# Side-chain changes in a nanobody against a phage antirepressor protein

A tryptophan set in a helix was the most distinctive residue of the site examined on the target, a phage antirepressor protein. Every structure and outcome described here was computed rather than measured, so even the most believable effect on binding remains a prediction.

Target sequence: METKIALFKGRRIRKALHNKEWWFVIADIVEVLTDSVQVGGYIKDMRRRDPELNKGWGQIATPLSIQTEGGVQQLNCANTERITI

Starting nanobody (VHH): DVQLQESGGGLVQAGGSLRLSCAASGSTSLIFIRGWWRQAPGKEREFVARITLIGDAKLADSVKGRFTISIDSAENTLALQMNRLKPEDTAVYYCFAKFLREYWGQGTQVTVSS

Predicted starting complex, target first:
Amino acid sequence: METKIALFKGRRIRKALHNKEWWFVIADIVEVLTDSVQVGGYIKDMRRRDPELNKGWGQIATPLSIQTEGGVQQLNCANTERITI
Amino acid sequence: DVQLQESGGGLVQAGGSLRLSCAASGSTSLIFIRGWWRQAPGKEREFVARITLIGDAKLADSVKGRFTISIDSAENTLALQMNRLKPEDTAVYYCFAKFLREYWGQGTQVTVSS
């Protein structure tokens, strides 16, 4: 299966292989880095405060099939290891 | 937003050393990767080094063994230690930081004289 785990300070960030590159679940990144209990609200606020991020969101976030406790779901993932500029 | 400020560039003779620093400010808690790219006159910008928050470092083959990348999370600073410098290392060095998008510094000039 394509869903794997990356560890950051003992915290789990889900990732999936897409087009031969690793893509990481955005909600997991935000939860791990900010300890936010309301990740969706955090992302909405982040996009509001950063117009360039918001403008490019559709190119940054790609829904991919990720294993969850409730089965496989489409979750927004980002290619955080690729430097595009 | 994230703002990056490079320092430590200058003129140095071949064989010498320089240490570049990059201070990050703003919403820095979300930065996942930090690093350095460089651009020599008339050439495309090229990768030098990057490091993740967990300390995983990657360096370009042309600088392995000579350059070291490190991060001090408490001071929010990124460093590039450049040893055994060669004229070919002459370039503007750009600090970058990445979360979901990339942030770039203005660059600092490194000039290595033969």

All changes were made in the nanobody, and each mutant was compared with the baseline, the best design up to that point. Numbering is sequential along each chain and follows no antibody scheme.

## I33E, D56E, A57T and K98D

Combining I33E, D56E, A57T and K98D was predicted to diminish binding. The changes spanned all three binding loops (CDRs) and added negative charge to CDR1 and CDR3. Neither the starting design nor the mutant could be placed reliably on the target, so contacts offered no explanation.

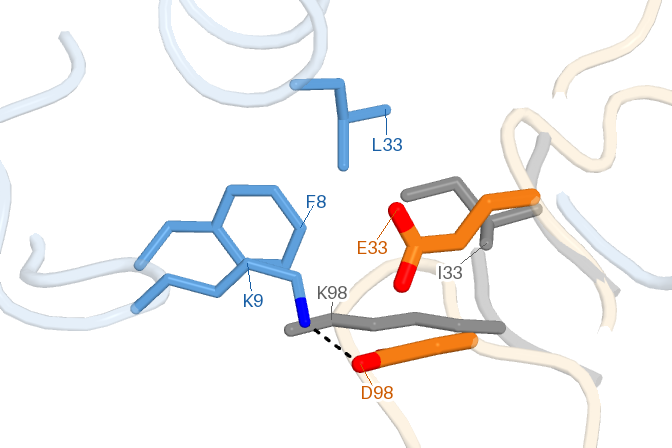
K98D and I33E are shown with old side chains in gray, new ones in orange and target Phe8, Lys9 and Leu33 in blue. Here and below, any dashes link polar atoms that lie close in one sampled model; the text follows the consensus of the predictions, so the two can differ.

## T28Y, I33A, L53N and I54S

The mutant carrying T28Y, I33A, L53N and I54S was predicted to boost binding and became the baseline. A defined complex emerged, with Tyr28 of CDR1 lying against target Tyr42, Met46 and Arg49. An aromatic ring offers these helical residues more surface than threonine does. In CDR2, Asn53 grazed target Phe8, while binder Ala33 and Ser54 made no lasting contact. Removing hydrophobic bulk may also have helped, so the tyrosine could not be credited alone.

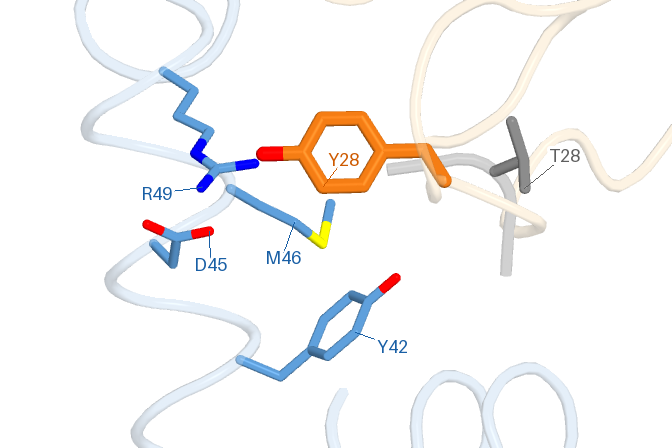
T28Y is shown with target Tyr42, Asp45, Met46 and Arg49.

## L30F and L100D

Predicted binding was greatly diminished by L30F with L100D. Leu30 of CDR1 had nestled among target Val30, Leu33, Thr34, Tyr42 and Met46. Leu100 of CDR3 had occupied a hydrophobic patch of target Ile26, Leu53, Trp57 and Ile60, its backbone hydrogen-bonded to target Arg82. The mutant had no dependable placement, perhaps because aspartate brought a charge into that patch or phenylalanine crowded its neighbours.

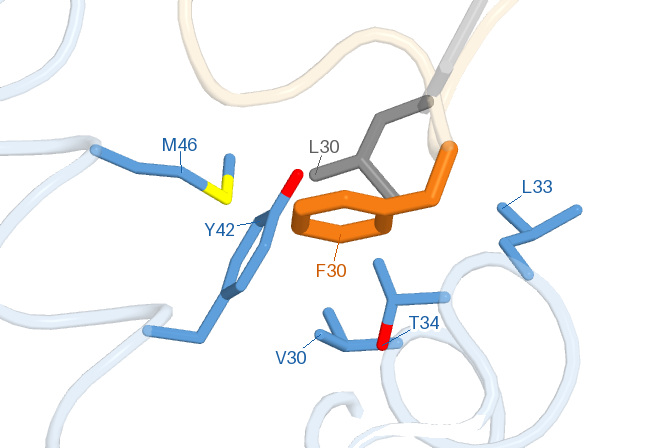
L30F appears beside target Val30, Leu33, Thr34, Tyr42 and Met46.

## F32T, A33M, R50F and K98T

Together, F32T, A33M, R50F and K98T were predicted to diminish binding sharply. Binder Phe32 had rested on target Leu33, and binder Lys98 on target Ile85, whereas the other two positions had no stable partner. Short threonines may have fallen out of reach, but the complex became too uncertain to tell.

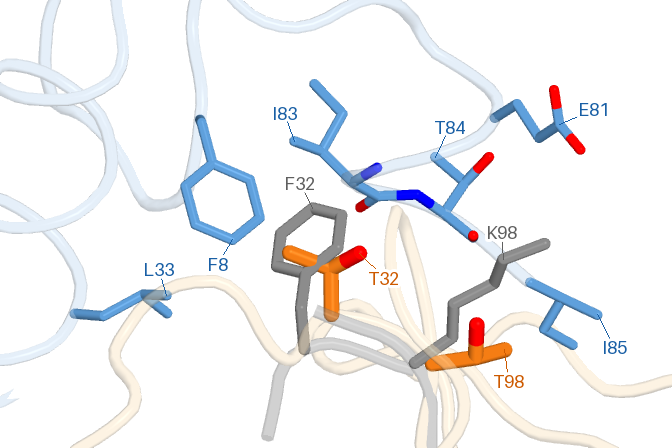
F32T and K98T are drawn near target Phe8, Leu33, Thr84 and Ile85.

## Y28F, R50K, L100I and Y103Q

The set Y28F, R50K, L100I and Y103Q diminished predicted binding. Tyr103 of CDR3 had hydrogen-bonded to target Asp50, a bond the shorter glutamine might not reproduce. Binder position 28 also lost its hydroxyl, and isoleucine altered the branching of the side chain facing target Trp57. Any of these could explain why the mutant found no clear orientation.

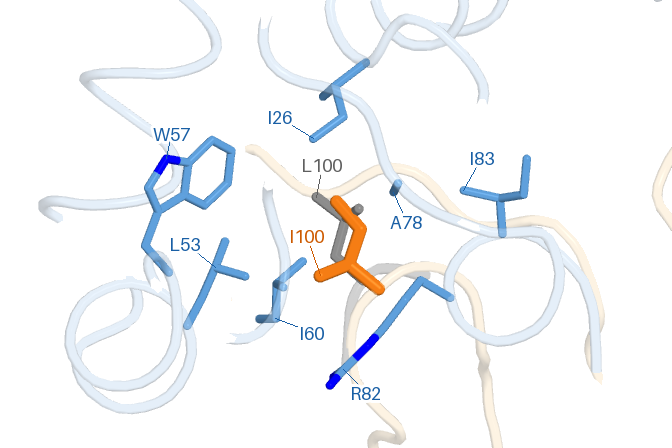
L100I is shown among target Ile26, Leu53, Trp57, Ile60 and Arg82.

## Y28T, A33E, K98D and R101G

With Y28T, A33E, K98D and R101G, binding was predicted to diminish greatly. Arg101 of CDR3 had formed salt bridges with target Asp50 and Glu52 and lain against target Leu53. The mutant gave up that side chain and the binder's Tyr28 ring, and its added acids plausibly suited these target carboxylates poorly. No reliable complex remained.

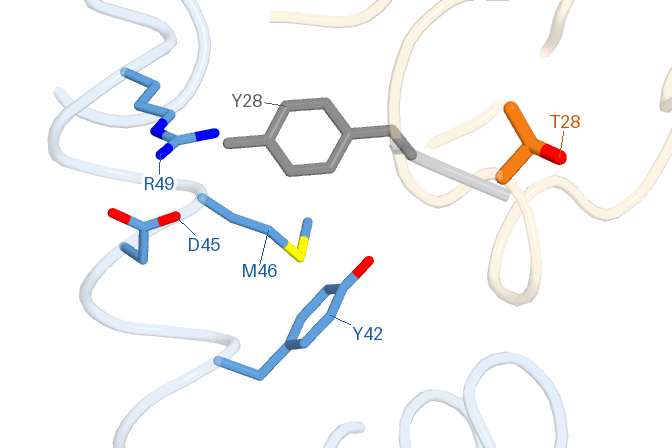
Target Tyr42, Asp45, Met46 and Arg49 are drawn around Y28T.

## R50Q, I51V, K98L and F99L

R50Q, I51V, K98L and F99L were jointly predicted to diminish binding severely. Phe99 of CDR3 had pressed against target Ile29, Val30, Leu33 and Met46, a nonpolar surface that leucine may cover less fully. Binder position 98 also lost its charge, while the two CDR2 residues had made no sustained contact. The mutant's position was unresolved, leaving the cause open.

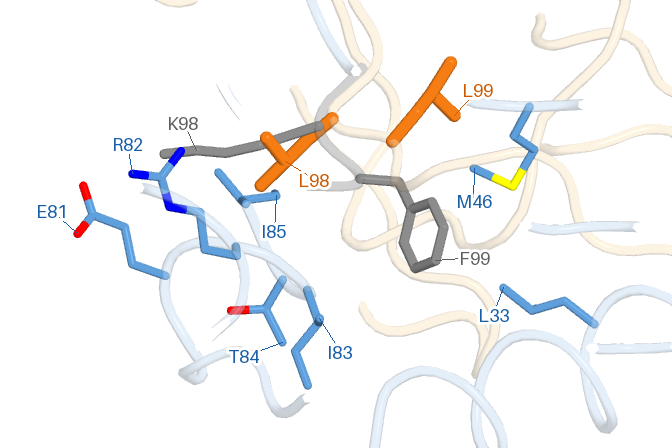
F99L and K98L appear with target Leu33, Met46, Ile83 and Ile85.

## Y28T, A57T, K98R and R101G

The mutant with Y28T, A57T, K98R and R101G was predicted to diminish binding greatly. It could not be placed with confidence, although it added no acid and kept binder position 98 positive. Binder Ala57 had no steady partner. Suspicion therefore fell on the repeated pair, Y28T and R101G, which removed the ring beside target Tyr42 and the charge facing target Asp50 and Glu52.

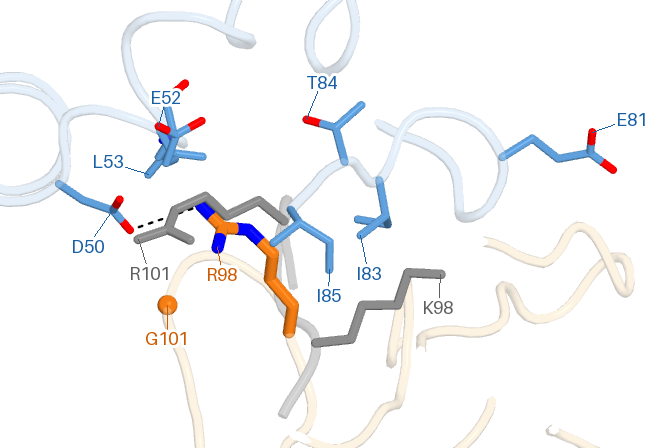
K98R and R101G are shown near target Asp50, Glu52, Glu81 and Ile85.

## F32H and F99Q

Pairing F32H with F99Q was predicted to diminish binding. Both binder phenylalanines had touched target Leu33, and Phe99 had also reached target Ile29, Val30 and Met46. Polar replacements are costly to bury against such side chains, which may explain the loss of a defined interface.

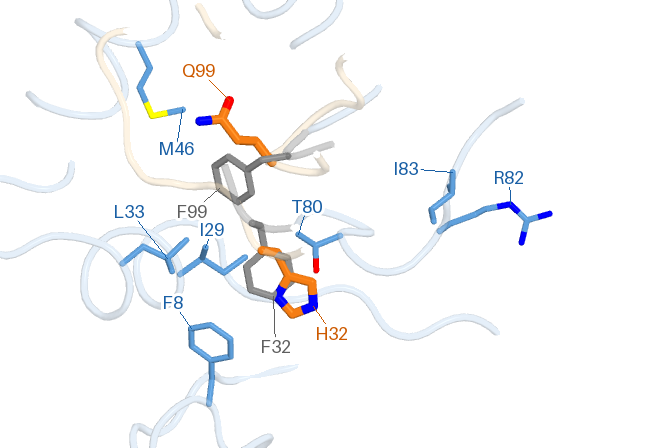
F99Q and F32H are drawn with target Phe8, Ile29, Leu33 and Met46.

## Y28V, L30I, F32H and K98R

Predicted binding was essentially unchanged by Y28V, L30I, F32H and K98R, and the baseline was kept. Binder Val28 and His32 lost the contacts of their aromatic predecessors, and binder Ile30 retained target Tyr42 and Met46. Binder Arg98 only brushed target Glu81, Arg82 and Thr84.

The contacts did not explain why this sparser interface fared as well. The result did suggest that binder Tyr28 and Phe32 were dispensable in this setting, pointing toward R101G and F99Q as the likelier causes of earlier losses.

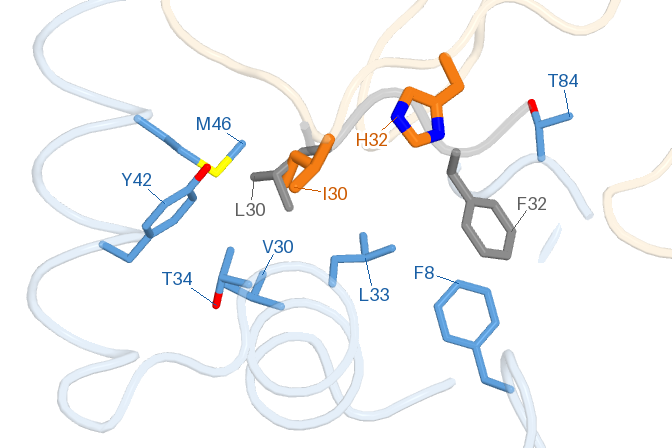
L30I and F32H appear beside target Val30, Leu33, Tyr42 and Met46.

## S29L, L30I, F99Y and Y103L

Introducing S29L, L30I, F99Y and Y103L was predicted to diminish binding. Binder Ser29 had only skimmed target Leu33 and Tyr42, and L30I had just been tolerated. The mutant's uncertain placement may instead have arisen in CDR3, where Tyr99 brought a hydroxyl to a nonpolar surface and the Leu103 side chain could not hydrogen-bond to target Asp50.

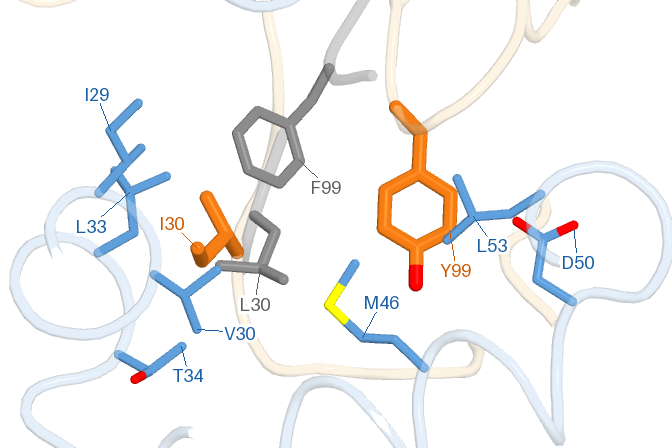
F99Y and L30I are shown with target Ile29, Val30, Leu33 and Met46.

## I31L and R50I

I31L with R50I was predicted to boost binding, and both changes were carried forward. In CDR1, Ile31 had made no lasting contact, but Leu31 settled against target Val30, Leu33, Thr34, Tyr42 and Met46, partly taking over from binder Leu30. Leucine branches farther from the backbone, which may have let it fit this helical surface. Binder Tyr28 also gained contact with target Asp45.

In CDR2, Ile50 lightly touched target Thr84, and binder Asn53 gained hydrogen bonds to that residue's backbone. Either change could thus have contributed.

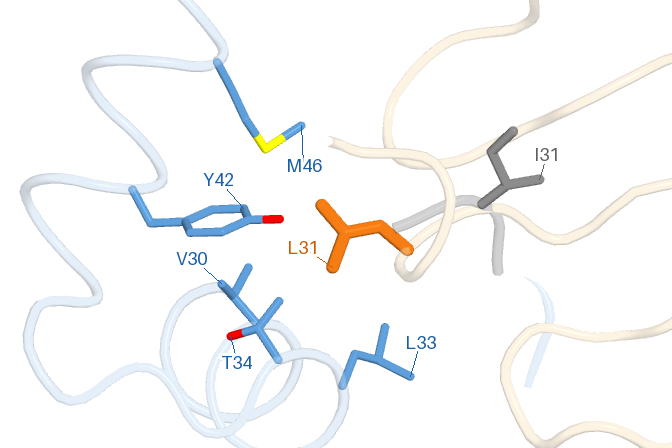
I31L is drawn among target Val30, Leu33, Thr34, Tyr42 and Met46.

## L31I, S54T, R101F and Y103W

Binding was predicted to diminish steeply with L31I, S54T, R101F and Y103W. The mutant, which had no trustworthy placement, reversed the recent leucine change and altered binder Ser54, by then resting on target Phe8. In CDR3, phenylalanine could not replace the salt bridges to target Asp50 and Glu52, and tryptophan lacked the tyrosine hydroxyl. Large uncharged rings probably matched this acidic patch poorly.

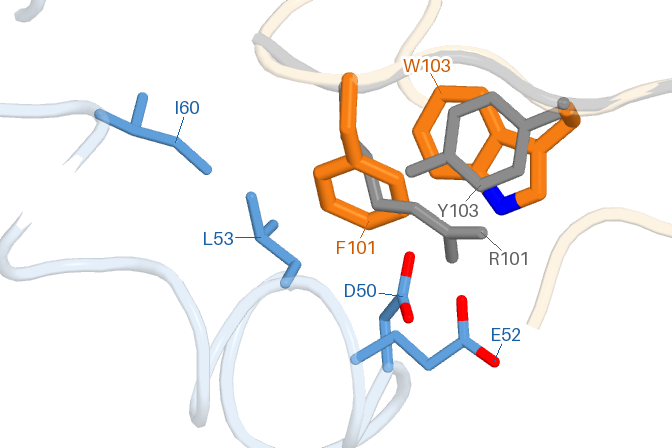
R101F and Y103W appear near target Asp50, Glu52, Leu53 and Ile60.

## I50G, T52Q, A57T and K98R

The combination of I50G, T52Q, A57T and K98R boosted predicted binding and became the baseline. In CDR2, Thr52 had touched target Thr84, and the longer Gln52 also reached target Ile85 and hydrogen-bonded to its backbone. Binder Arg98 kept the lysine's bond to the backbone of target Glu81, bonded to that of target Thr84 and leaned on target Arg82.

Binder Gly50 and Thr57 made no steady contact, though glycine may have opened room, since binder Ala33 and framework Phe47 now met target Ile85. Binder Asn53 lost its hold on target Thr84. K98R had also appeared in unimproved mutants, so the gain could be assigned only to the set.

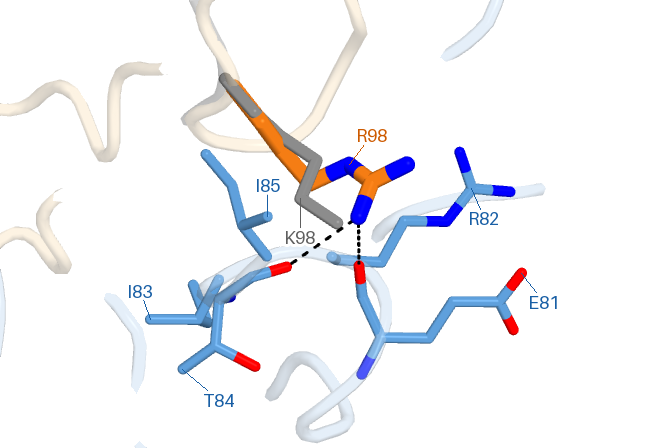
K98R is shown beside target Glu81, Arg82, Ile83, Thr84 and Ile85.

## Y28N, A33V, N53L and S54R

Y28N, A33V, N53L and S54R were predicted to diminish binding greatly. Binder Asn28 kept only target Tyr42, losing the tyrosine's packing against target Met46 and Arg49 and its hydrogen bonds to the target backbone. Binder Leu53 still touched target Phe8 and Leu33 but lacked the asparagine's bond to the backbone of target Ile83. New contacts, from binder Val33 to target Ile83 and Thr84 and from binder Arg54 to the backbone of target Leu7, apparently did not compensate.

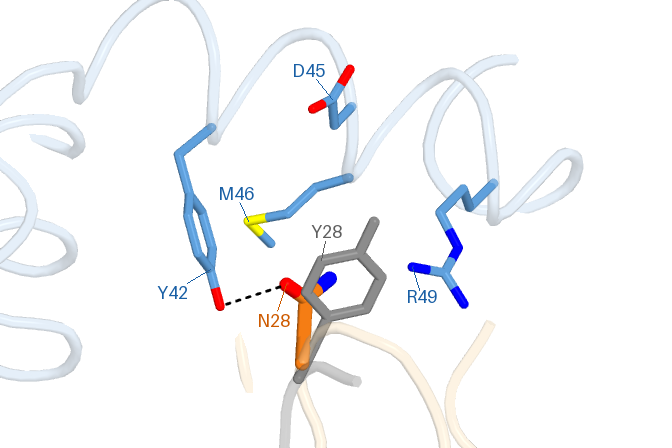
Y28N is drawn with target Tyr42, Asp45, Met46 and Arg49.

## D56E and K58L

A boost in binding was predicted for D56E with K58L, and both CDR2 changes entered the baseline. Binder position 56 had no stable contact before or after, and Leu58 merely grazed target Ile85, as the lysine had. The contacts did not account for the gain.

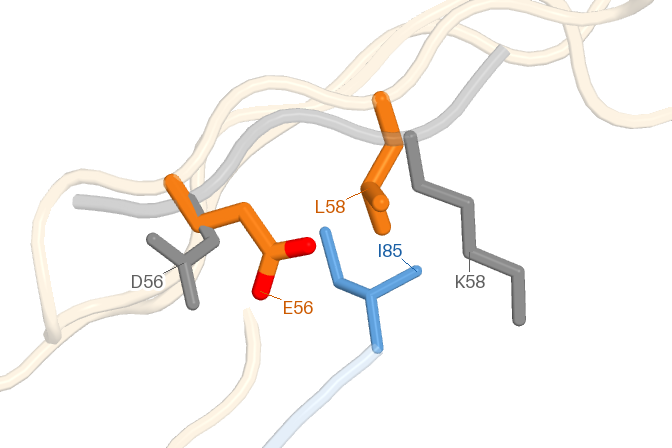
K58L and D56E are shown with target Ile85.

## Y28T, Q52T, S54T and R101G

The mutant bearing Y28T, Q52T, S54T and R101G was predicted to diminish binding sharply. It removed the glutamine bonded to target Ile85, the arginine paired with target Asp50 and the ring against target Tyr42, whereas binder Ser54 had been peripheral. As in every mutant combining Y28T and R101G, no well-defined complex was obtained.

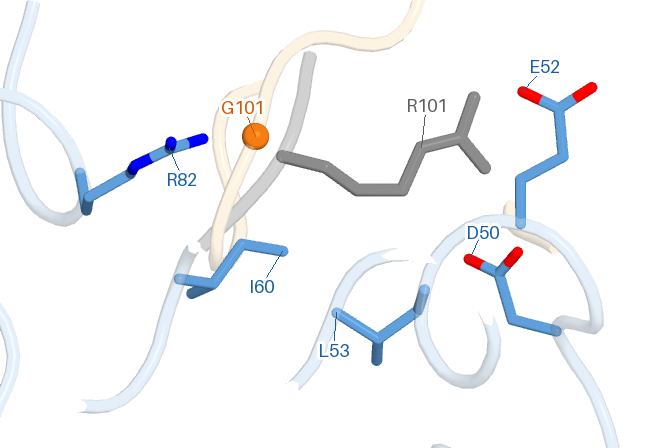
R101G appears with target Asp50, Glu52, Leu53, Ile60 and Arg82.

## Y28G, L30R, F99M and L100A

Predicted binding was severely diminished by Y28G, L30R, F99M and L100A. Binder Leu30 now only brushed target Leu33, but the other three residues had been well packed. Alanine was probably too small for the patch around target Trp57, and methionine lacked the flat ring that had met target Ile29, Val30, Met46 and Ile83. The mutant's orientation was uncertain, and the effects could not be separated.

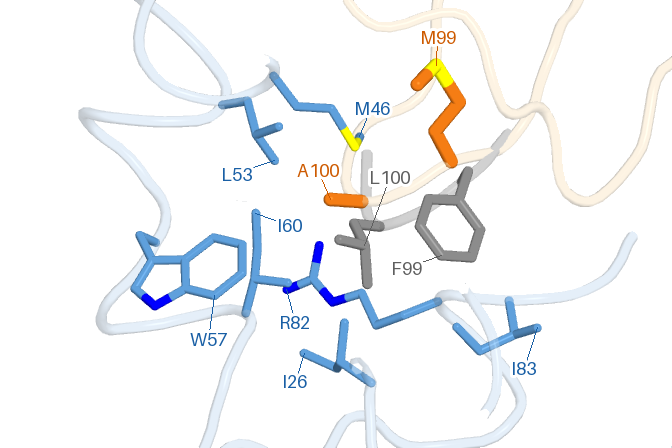
L100A and F99M are drawn among target Ile26, Met46, Leu53, Trp57 and Ile83.

## The final design

The best design overall was the baseline established by D56E and K58L. Relative to the start, it carried T28Y, I31L, I33A, R50G, T52Q, L53N, I54S, D56E, A57T, K58L and K98R. Together these were predicted to boost binding greatly, and the interface was modelled with confidence.

Final nanobody: DVQLQESGGGLVQAGGSLRLSCAASGSYSLLFARGWWRQAPGKEREFVAGIQNSGETLLADSVKGRFTISIDSAENTLALQMNRLKPEDTAVYYCFARFLREYWGQGTQVTVSS

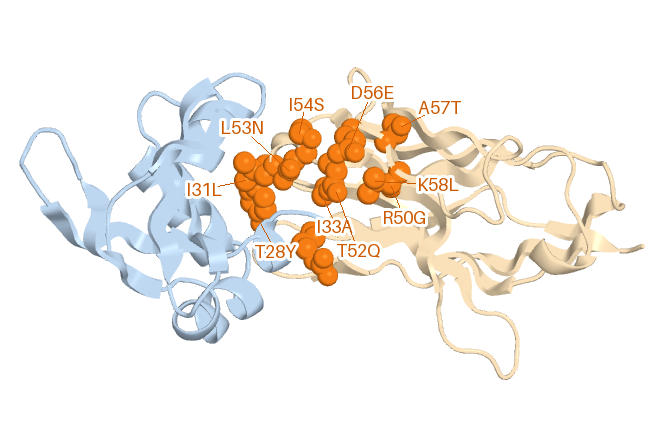
The whole final complex is shown with the target in pale blue, the binder in pale orange and side chains that differ from the start as orange spheres.

## What the predictions favored

Because changes always came in groups, preferences at single positions remained inferences. The predictions favored a hydrophobic core, with binder Leu100 against target Ile26, Leu53, Trp57 and Ile60, and binder Phe99 and Leu31 around target Val30 and Met46. Binder Tyr28 extended this surface to target Tyr42 and Arg49, although valine was tolerated there in one combination.

Around the core, they favored a positive Arg101 and a hydrogen-bonding Tyr103 on the binder, both facing target Asp50. Hydrogen-bond donors at binder Gln52, Asn53 and Arg98 suited the target backbone from Ile83 to Ile85, alongside small residues at binder positions 33 and 50.

The predictions argued against shrinking or reshaping binder Phe99 and Leu100 or making them polar, removing the positive charge at binder position 98 or 101, and replacing binder Tyr103. Every mutant that did any of these was predicted to diminish binding.